# Substitutions in a nanobody against the CPZ-55 prophage protein

The target is the CPZ-55 prophage protein from Enterobacteriaceae.

Target sequence: MFGNYISTSPEKIIMLALRIMQGIAKTLAEHVLDLKHSPLSKQAMKRQTLRLWAEYSLGTINKIIDMKSGPSNQSAEEMEFIRRLILIRRDIHSQLHSVGIDINDGTGD

Starting nanobody, numbered sequentially: QVQLVESGGGLVQAGGSLRLSCAASGFTVIKYKMYWYRQAPGKEREWVAAIRANSDRTEYADSVKGRFTISRDNAKNTVYLQMNSLKPEDTAVYYCYVIRDDIYWGQGTQVTVSA

Co-folded model of the target and the binder:
């Protein structure tokens, strides 16, 4: 049973941020499915839209990871937050790869 | 597999210098932001320095600015921390750190600065 839905605690703020990022990844996955089921005549435009949205989303995730890896990355909670963002980033790349989209955001060799 | 191996730590008198090395394998160091952290006894790990991916831009904690220099040798796939004007409060285990598909830490190298 969940108690307070509104909280100023750092742990609750972290969990809200993760839910937002997971929601972004889920929305992107829905756009991937929409592209897969779209008529060929519409796929070029949908592919370009998906790429731009994905670049923005990955850029946001990477910026958060970078901010949290500096002076603030000293606690177990912060490291777990970063690890969970890495998993979301990986899922986004996997979804994009399934439709032949590769975005170079500096996360691979 | 990703591996980070620190070396170069030791005992040094205050005012002295040391150069730490972080030899990396399993990835190419220039492609990733690389960090040095340290952990003094009884304290949490704290960030010391970073060098950005694909650039020579560096960042430092206020406590080490002007004394420490982070650098990279791409041919040796190695990151360095040059530590000058060492103080007893610099005594810590120093760790190399990178984020790729996971968080990776080295095993650390001990630096002890005697008064």
């Amino acid at each position: 049973m969940f108690g307070n839905y509104i909280s100023t605690s750092p742990e609750k703020i972290i969990m809200l941020a993760l839910r937002i990022m997971q929601g972004i990844a889920k929305t992107l996955a829905e756009h991937v499915l929409d592209l897969k089921h779209s008529p060929l005549s519409k796929q070029a435009m949908k592919r370009q839209t998906l790429r731009l949205w994905a670049e923005y989303s990955l850029g946001t995730i990477n910026k958060i990871i970078d901010m949290k890896s500096g002076p603030s990355n000293q606690s177990a909670e912060e490291m777990e937050f970063i690890r969970r963002l890495i998993l979301i980033r990986r899922d986004i790349h996997s979804q994009l790869h399934s439709v032949g989209i590769d975005i170079n955001d500096g996360t691979g060799d | 597999q990703v591996q980070l191996v620190e070396s170069g730590g030791g005992l040094v008198q205050a005012g002295g210098s040391l150069r730490l090395s972080c030899a990396a394998s399993g990835f190419t160091v220039i492609k990733y932001k690389m960090y040095w952290y340290r952990q003094a006894p009884g304290k949490e790990r704290e960030w010391v320095a970073a060098i950005r991916a694909n650039s020579d831009r560096t960042e430092y904690a206020d406590s080490v600015k002007g004394r420490f220099t982070i650098s990279r040798d791409n041919a040796k796939n190695t990151v360095y921390l040059q530590m000058n004007s060492l103080k007893p409060e610099d005594t810590a285990v120093y760790y190399c750190y990178v984020i790729r598909d996971d968080i990776y830490w080295g095993q650390g190298t001990q630096v002890t600065v005697s008064a």

Every structure and outcome here is computed; none is measured.

## Leucine in place of Ile99, glutamate in place of Asp101

The starting nanobody is our first reference. In its CDR3 loop, Ile99 rests against the target's Ile86, and Asp101 makes a backbone hydrogen bond to the target's Arg90. What happens to binding with leucine at 99 and glutamate at 101?

Prediction: Binding decreases. No reliable pose emerges, and either substitution could be responsible.

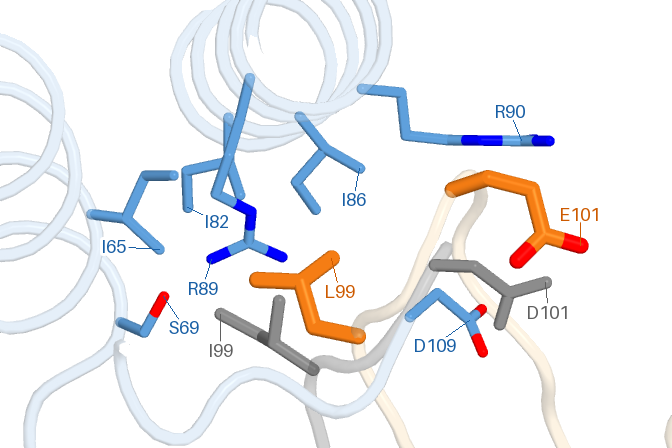
Leu99 and Glu101 near target Ile86 and Arg90, with old side chains gray, new ones orange and target residues blue. The close-ups each come from a single predicted structure, whose polar contacts are dashed; some don't hold up in repeat predictions, and the text doesn't count them.

## Tyrosine in place of Arg100

The binder's Arg100 forms a salt bridge with the target's Asp109. Is tyrosine here good or bad for binding?

Prediction: Bad. The binder's placement becomes uncertain. Neutral tyrosine cannot keep the bridge, and this design apparently gains too little in return.

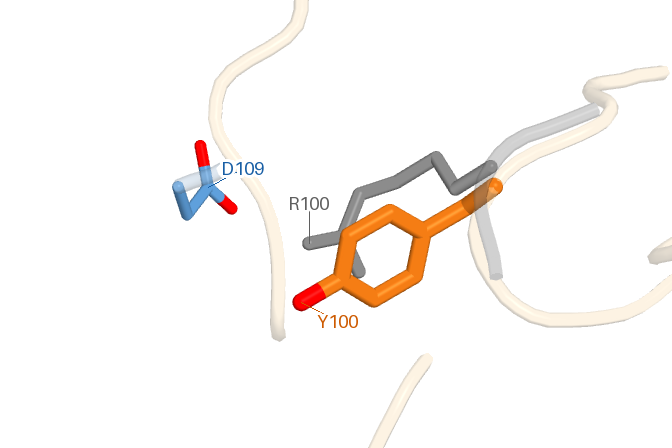
Tyrosine in place of Arg100, with target Asp109.

## Methionine in place of Asp102

The binder's Asp102 pairs with the target's Arg83. Does methionine here hurt binding?

Prediction: Yes, it hurts. The model settles on no clear complex, plausibly because methionine offers arginine no opposite charge.

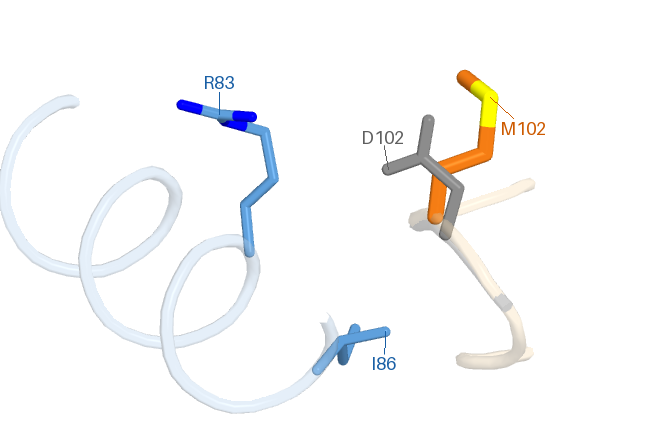
Methionine in place of Asp102, with target Arg83 and Ile86.

## Valine in place of Ile99, lysine in place of Ile103

The binder's Ile99 touches target Ile86, while its Ile103 lies against target Met79, Ile82 and Arg83. What happens with valine at 99 and lysine at 103?

Prediction: Binding decreases, and the docking is unclear. Lysine may suit a greasy patch beside an arginine poorly, though the two effects cannot be separated.

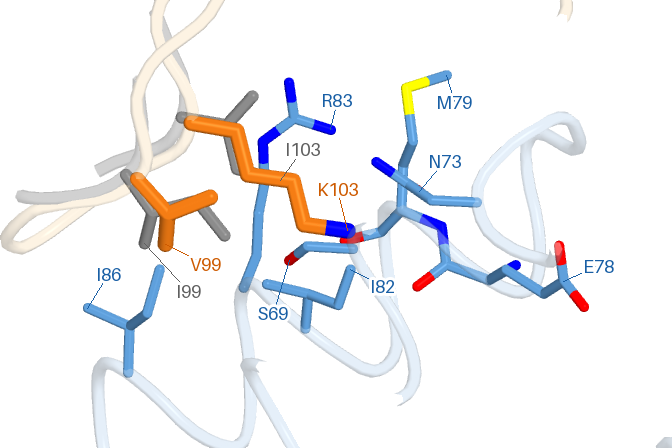
Val99 and Lys103 overlaid on the reference pose, with target Met79, Ile82, Arg83 and Ile86.

## Serine in place of Asp101

The binder's Asp101 holds target Arg90 through a backbone hydrogen bond. Good or bad for binding: serine here?

Prediction: Bad. No dependable pose is found. Serine could make the same backbone bond, so the contacts leave this unexplained.

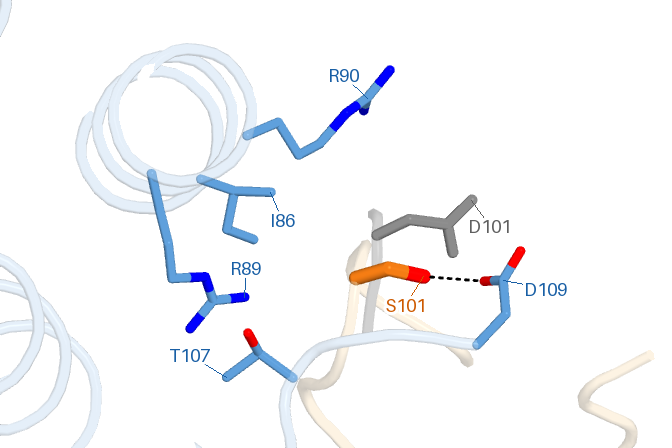
Serine in place of Asp101, with target Arg90, Thr107 and Asp109.

## Asparagine in place of Asp101, glycine in place of Asp102

These binder aspartates engage target Arg90 and Arg83, respectively. Does asparagine at 101 with glycine at 102 hurt binding?

Prediction: Yes, it hurts, leaving the arrangement in doubt. Removing two negative charges near arginines may contribute, as may glycine's flexibility.

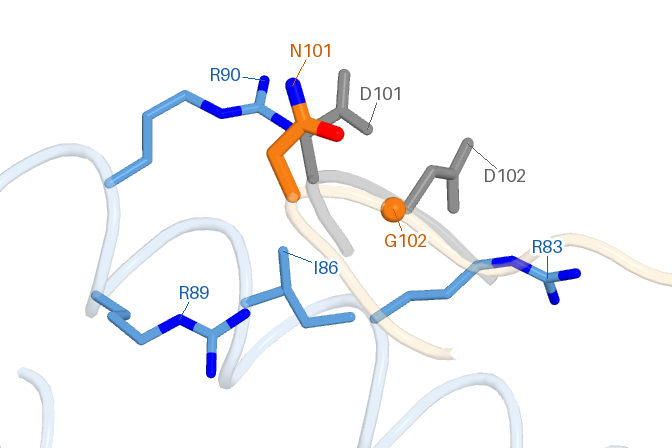
Asn101 and Gly102 overlaid on the reference pose, with target Arg83 and Arg90.

## Glutamate in place of Tyr32

In CDR1, the binder's Tyr32 leans on target Thr107 and Asp109, hydrogen bonding to the latter. What happens if it becomes glutamate?

Prediction: Binding decreases, with no convincing pose. Repulsion between glutamate and Asp109 is a likely cause.

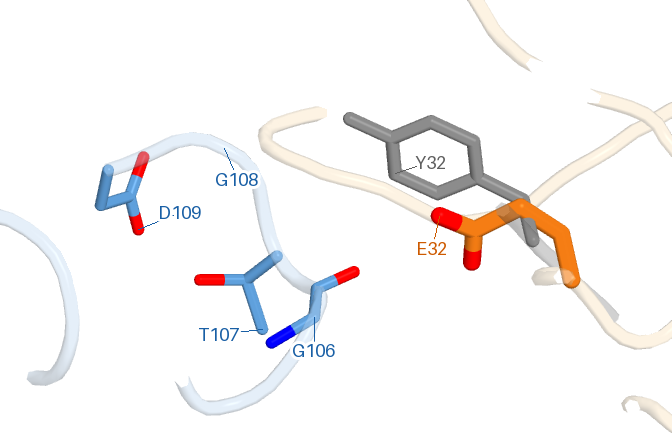
Glutamate in place of Tyr32, with target Gly106 through Asp109.

## Valine in place of Ile103

The binder's Ile103 covers target Met79, Ile82 and Arg83. Is valine, one carbon smaller, good or bad for binding?

Prediction: Bad. The complex is poorly defined, perhaps because valine fills this patch less completely.

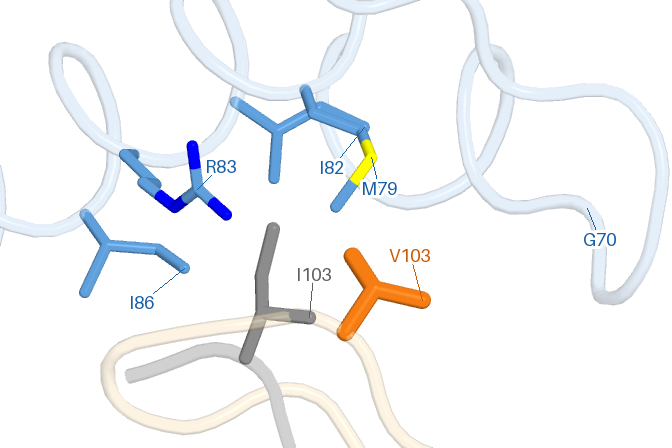
Valine in place of Ile103, with target Met79, Ile82 and Arg83.

## Tyrosine in place of Ile99

The binder's Ile99 meets a target helix at Ile86. Does tyrosine here hurt binding?

Prediction: Yes, it hurts. The binder finds no clear seat, possibly because the ring is too bulky. The reference is still the starting nanobody.

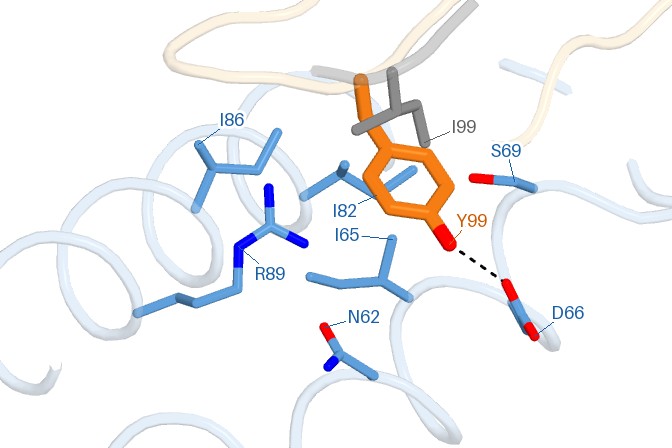
Tyrosine in place of Ile99, with target Ile65, Ile82 and Ile86.

## Leucine in place of Tyr35, serine in place of Asp101

In CDR1, the binder's Tyr35 hydrogen bonds to target Asp66 and touches Ser69. Its Asp101 has the backbone bond to target Arg90. What happens with leucine at 35 and serine at 101?

Prediction: Binding increases, and this design becomes the reference.

The pose shifts. Leu35 keeps only the Ser69 contact. Ser101 retains the Arg90 bond and adds hydrogen bonds to target Asp109 and the Thr107 backbone. The binder's Tyr32 and Lys33 gain bonds to the target's backbone, while its Tyr37 loses one.

Serine alone was unfavorable, so Leu35 makes the difference, perhaps by leaving room for the binder to reseat. Whether leucine would suffice alone is untested.

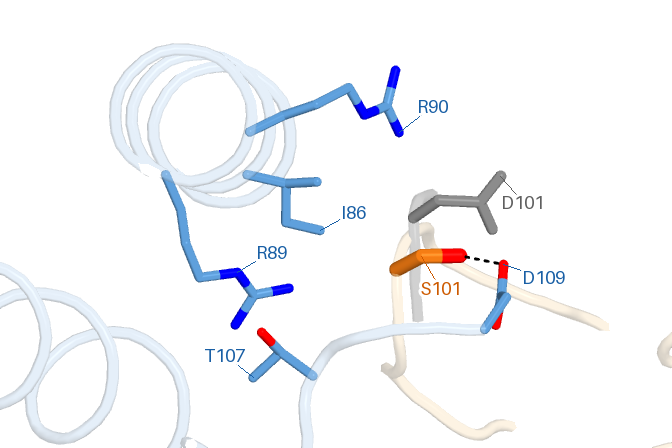
Serine in place of Asp101, with target Arg90, Thr107 and Asp109.

## Tyrosine in place of Asp102

In this reference, the binder's Asp102 still bridges to target Arg83. Good or bad for binding: tyrosine here?

Prediction: Bad. The pose becomes unreliable. As with methionine, the missing negative charge is the probable reason.

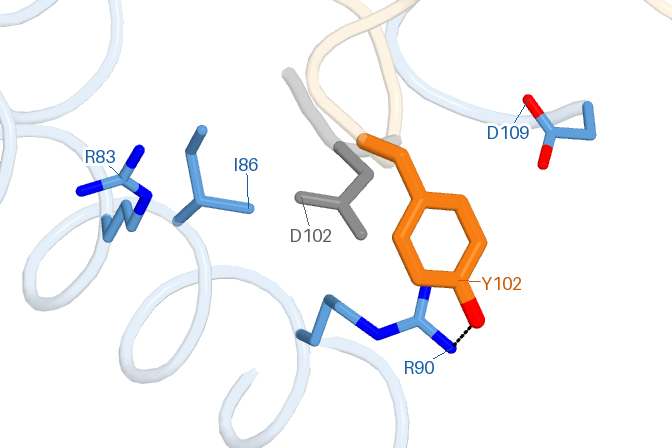
Tyrosine in place of Asp102, with target Arg83 and Arg90.

## Phenylalanine in place of Tyr97

At the base of CDR3, the binder's Tyr97 now only grazes target Ile82. Does phenylalanine here hurt binding?

Prediction: No, it helps, and Phe97 joins the reference.

The ring settles against target Met79. The binder's Ile99 and Ile103 gain packing on target Ile82 and Met79, respectively, and its Lys33 gains a hydrogen bond to target Ser69. Shedding the hydroxyl probably suits this nonpolar surface.

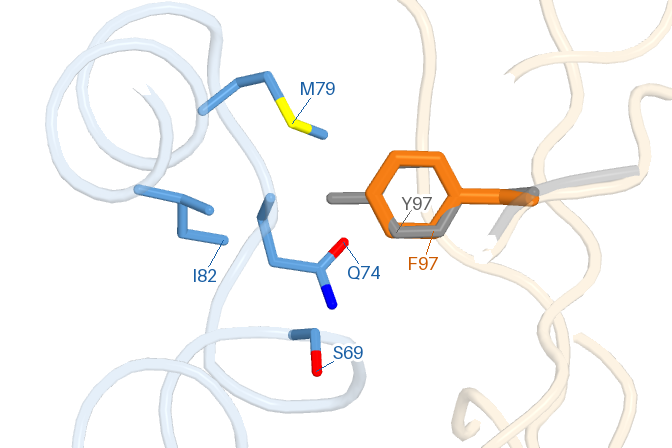
Phenylalanine in place of Tyr97, with target Met79 and Ile82.

## Glutamine in place of Tyr32, valine in place of Ile99

The binder's Tyr32 now hydrogen bonds to the backbone of target Gly106, and its Ile99 contacts target Ile65 and Ile82. What happens with glutamine at 32 and valine at 99?

Prediction: Binding increases, and both substitutions carry forward.

Gln32 only brushes Gly106, while Val99 touches Ile65, Ile82 and also Ile86. The binder's Val2 reaches target Asp109, though Lys33 loses a bond to target Ser69 and Ile103 loses contact with Ile86. Compact valine may nestle better among the isoleucines, but neither substitution is tested alone.

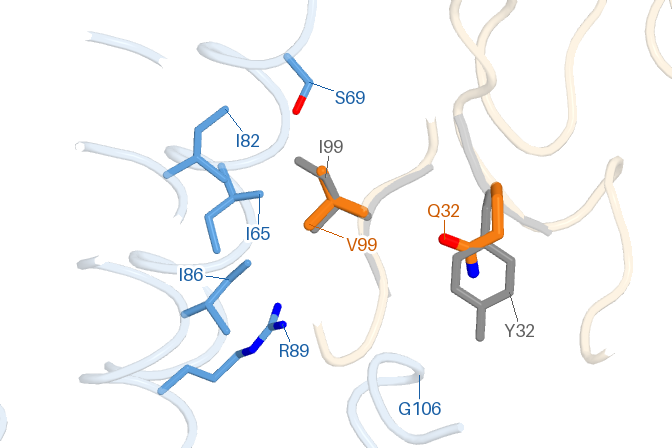
Gln32 and Val99, with target Ile65, Ile82, Ile86 and Gly106.

## Tyrosine in place of Asp102, phenylalanine in place of Tyr104

The binder's Asp102 now pairs with target Arg90, and its Tyr104 touches and hydrogen bonds to target Asp109. Is tyrosine at 102 with phenylalanine at 104 good or bad for binding?

Prediction: Bad, by a large margin. No credible pose remains. Giving up a salt bridge and a hydrogen-bonding hydroxyl together may explain the size of the drop.

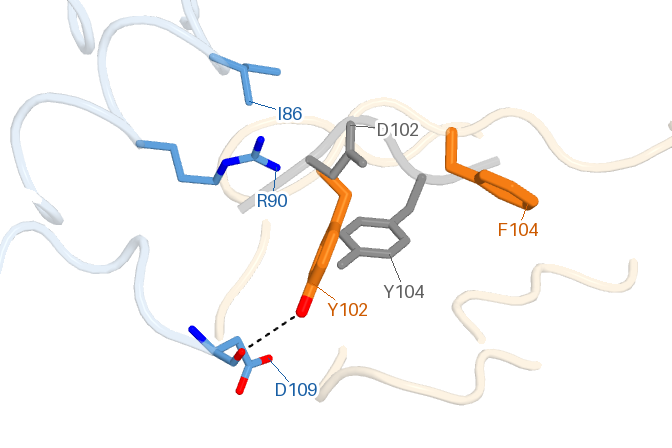
Tyr102 and Phe104, with target Ile86, Arg90 and Asp109.

## Asparagine in place of Arg100, glycine in place of Asp102

The binder's Arg100 bridges to target Asp109, hydrogen bonds to the target's Gly108 backbone and makes a backbone bond to target Arg89. Its Asp102 pairs with target Arg90. Does asparagine at 100 with glycine at 102 hurt binding?

Prediction: Yes, it hurts, and the reference stands.

Asn100 keeps the Arg89 bond and reaches the target's Gly106 backbone, while Gly102 hardly contacts target Ile86. Both salt bridges vanish. Losing Asp102 fits the earlier declines, though its share here is unknown.

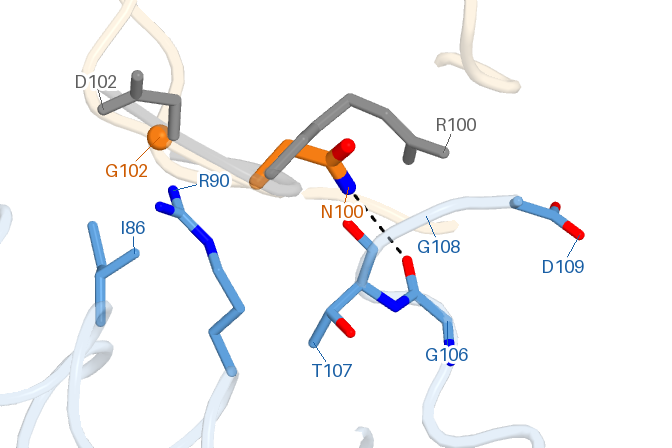
Asn100 and Gly102, with target Ile86, Arg90, Gly106 and Asp109.

## Tyrosine in place of Arg100, with Leu35 and Ser101 present

The binder's Arg100 still engages target Arg89, Gly108 and Asp109. What happens if it becomes tyrosine in this reference?

Prediction: Binding increases, and Tyr100 is kept.

Tyrosine preserves the Arg89 backbone bond and lies against target Thr107 and Gly108. The binder's Lys33 and Leu35 shift contacts toward target Gly70, and its Val2 leaves Asp109. This substitution was unfavorable in the starting nanobody; the altered pose may now let ring packing outweigh the lost salt bridge.

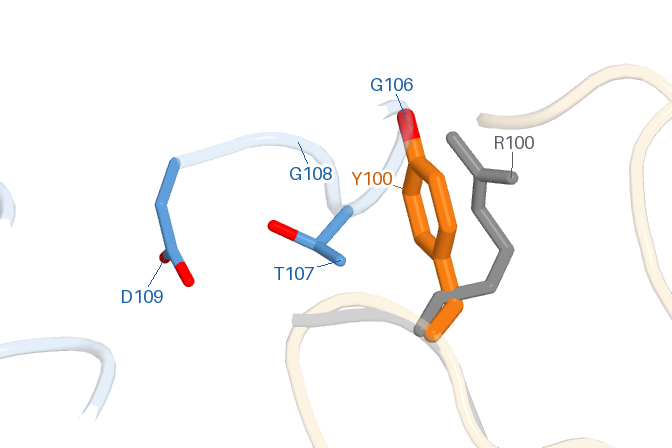
Tyrosine in place of Arg100, with target Gly106 through Asp109.

## What this target wants from a binder

The best design carries Gln32, Leu35, Phe97, Val99, Tyr100 and Ser101. Its modelled interface is confident, and it is predicted to bind far better than the start.

Final sequence: QVQLVESGGGLVQAGGSLRLSCAASGFTVIKQKMLWYRQAPGKEREWVAAIRANSDRTEYADSVKGRFTISRDNAKNTVYLQMNSLKPEDTAVYYCFVVYSDIYWGQGTQVTVSA

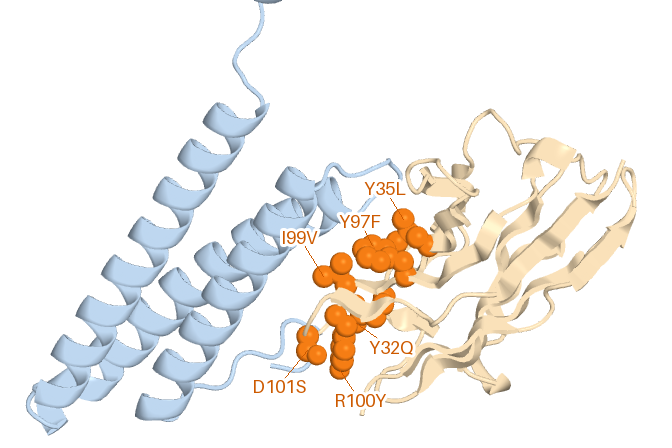
The final complex, with the target pale blue, the binder pale orange and substituted side chains as orange spheres.

The predictions favor nonpolar CDR3 side chains against the target's helices: Phe97 on Ser69 and Met79, Val99 on Ile65, Ser69 and Ile86, and Ile103 on Met79, Ile82, Arg83 and Ile86. They also favor aspartate at binder position 102, paired with a target arginine; every design replacing it fares worse.

At the target's terminal loop, they favor neutral binder residues: Gln32 bonding to Gly106, Tyr100 covering Thr107 and Gly108, and Ser101 bonding backbone to backbone with Thr107. Tyr100 and Ser101 appear to depend on the surrounding substitutions, since each is unfavorable alone.

Elsewhere, the binder's Lys33 pairs with target Asp66 and Leu35 rests on target Gly70, while binder Tyr37, Trp47 and Glu59 hold the target's loop from Pro71 to Gln74. These four unchanged residues are never varied, so their preferences are unknown.

The predictions argue against glutamate at binder position 32, a bulky ring at 99, an uncharged residue at 102, and a smaller or possibly a positively charged side chain at 103.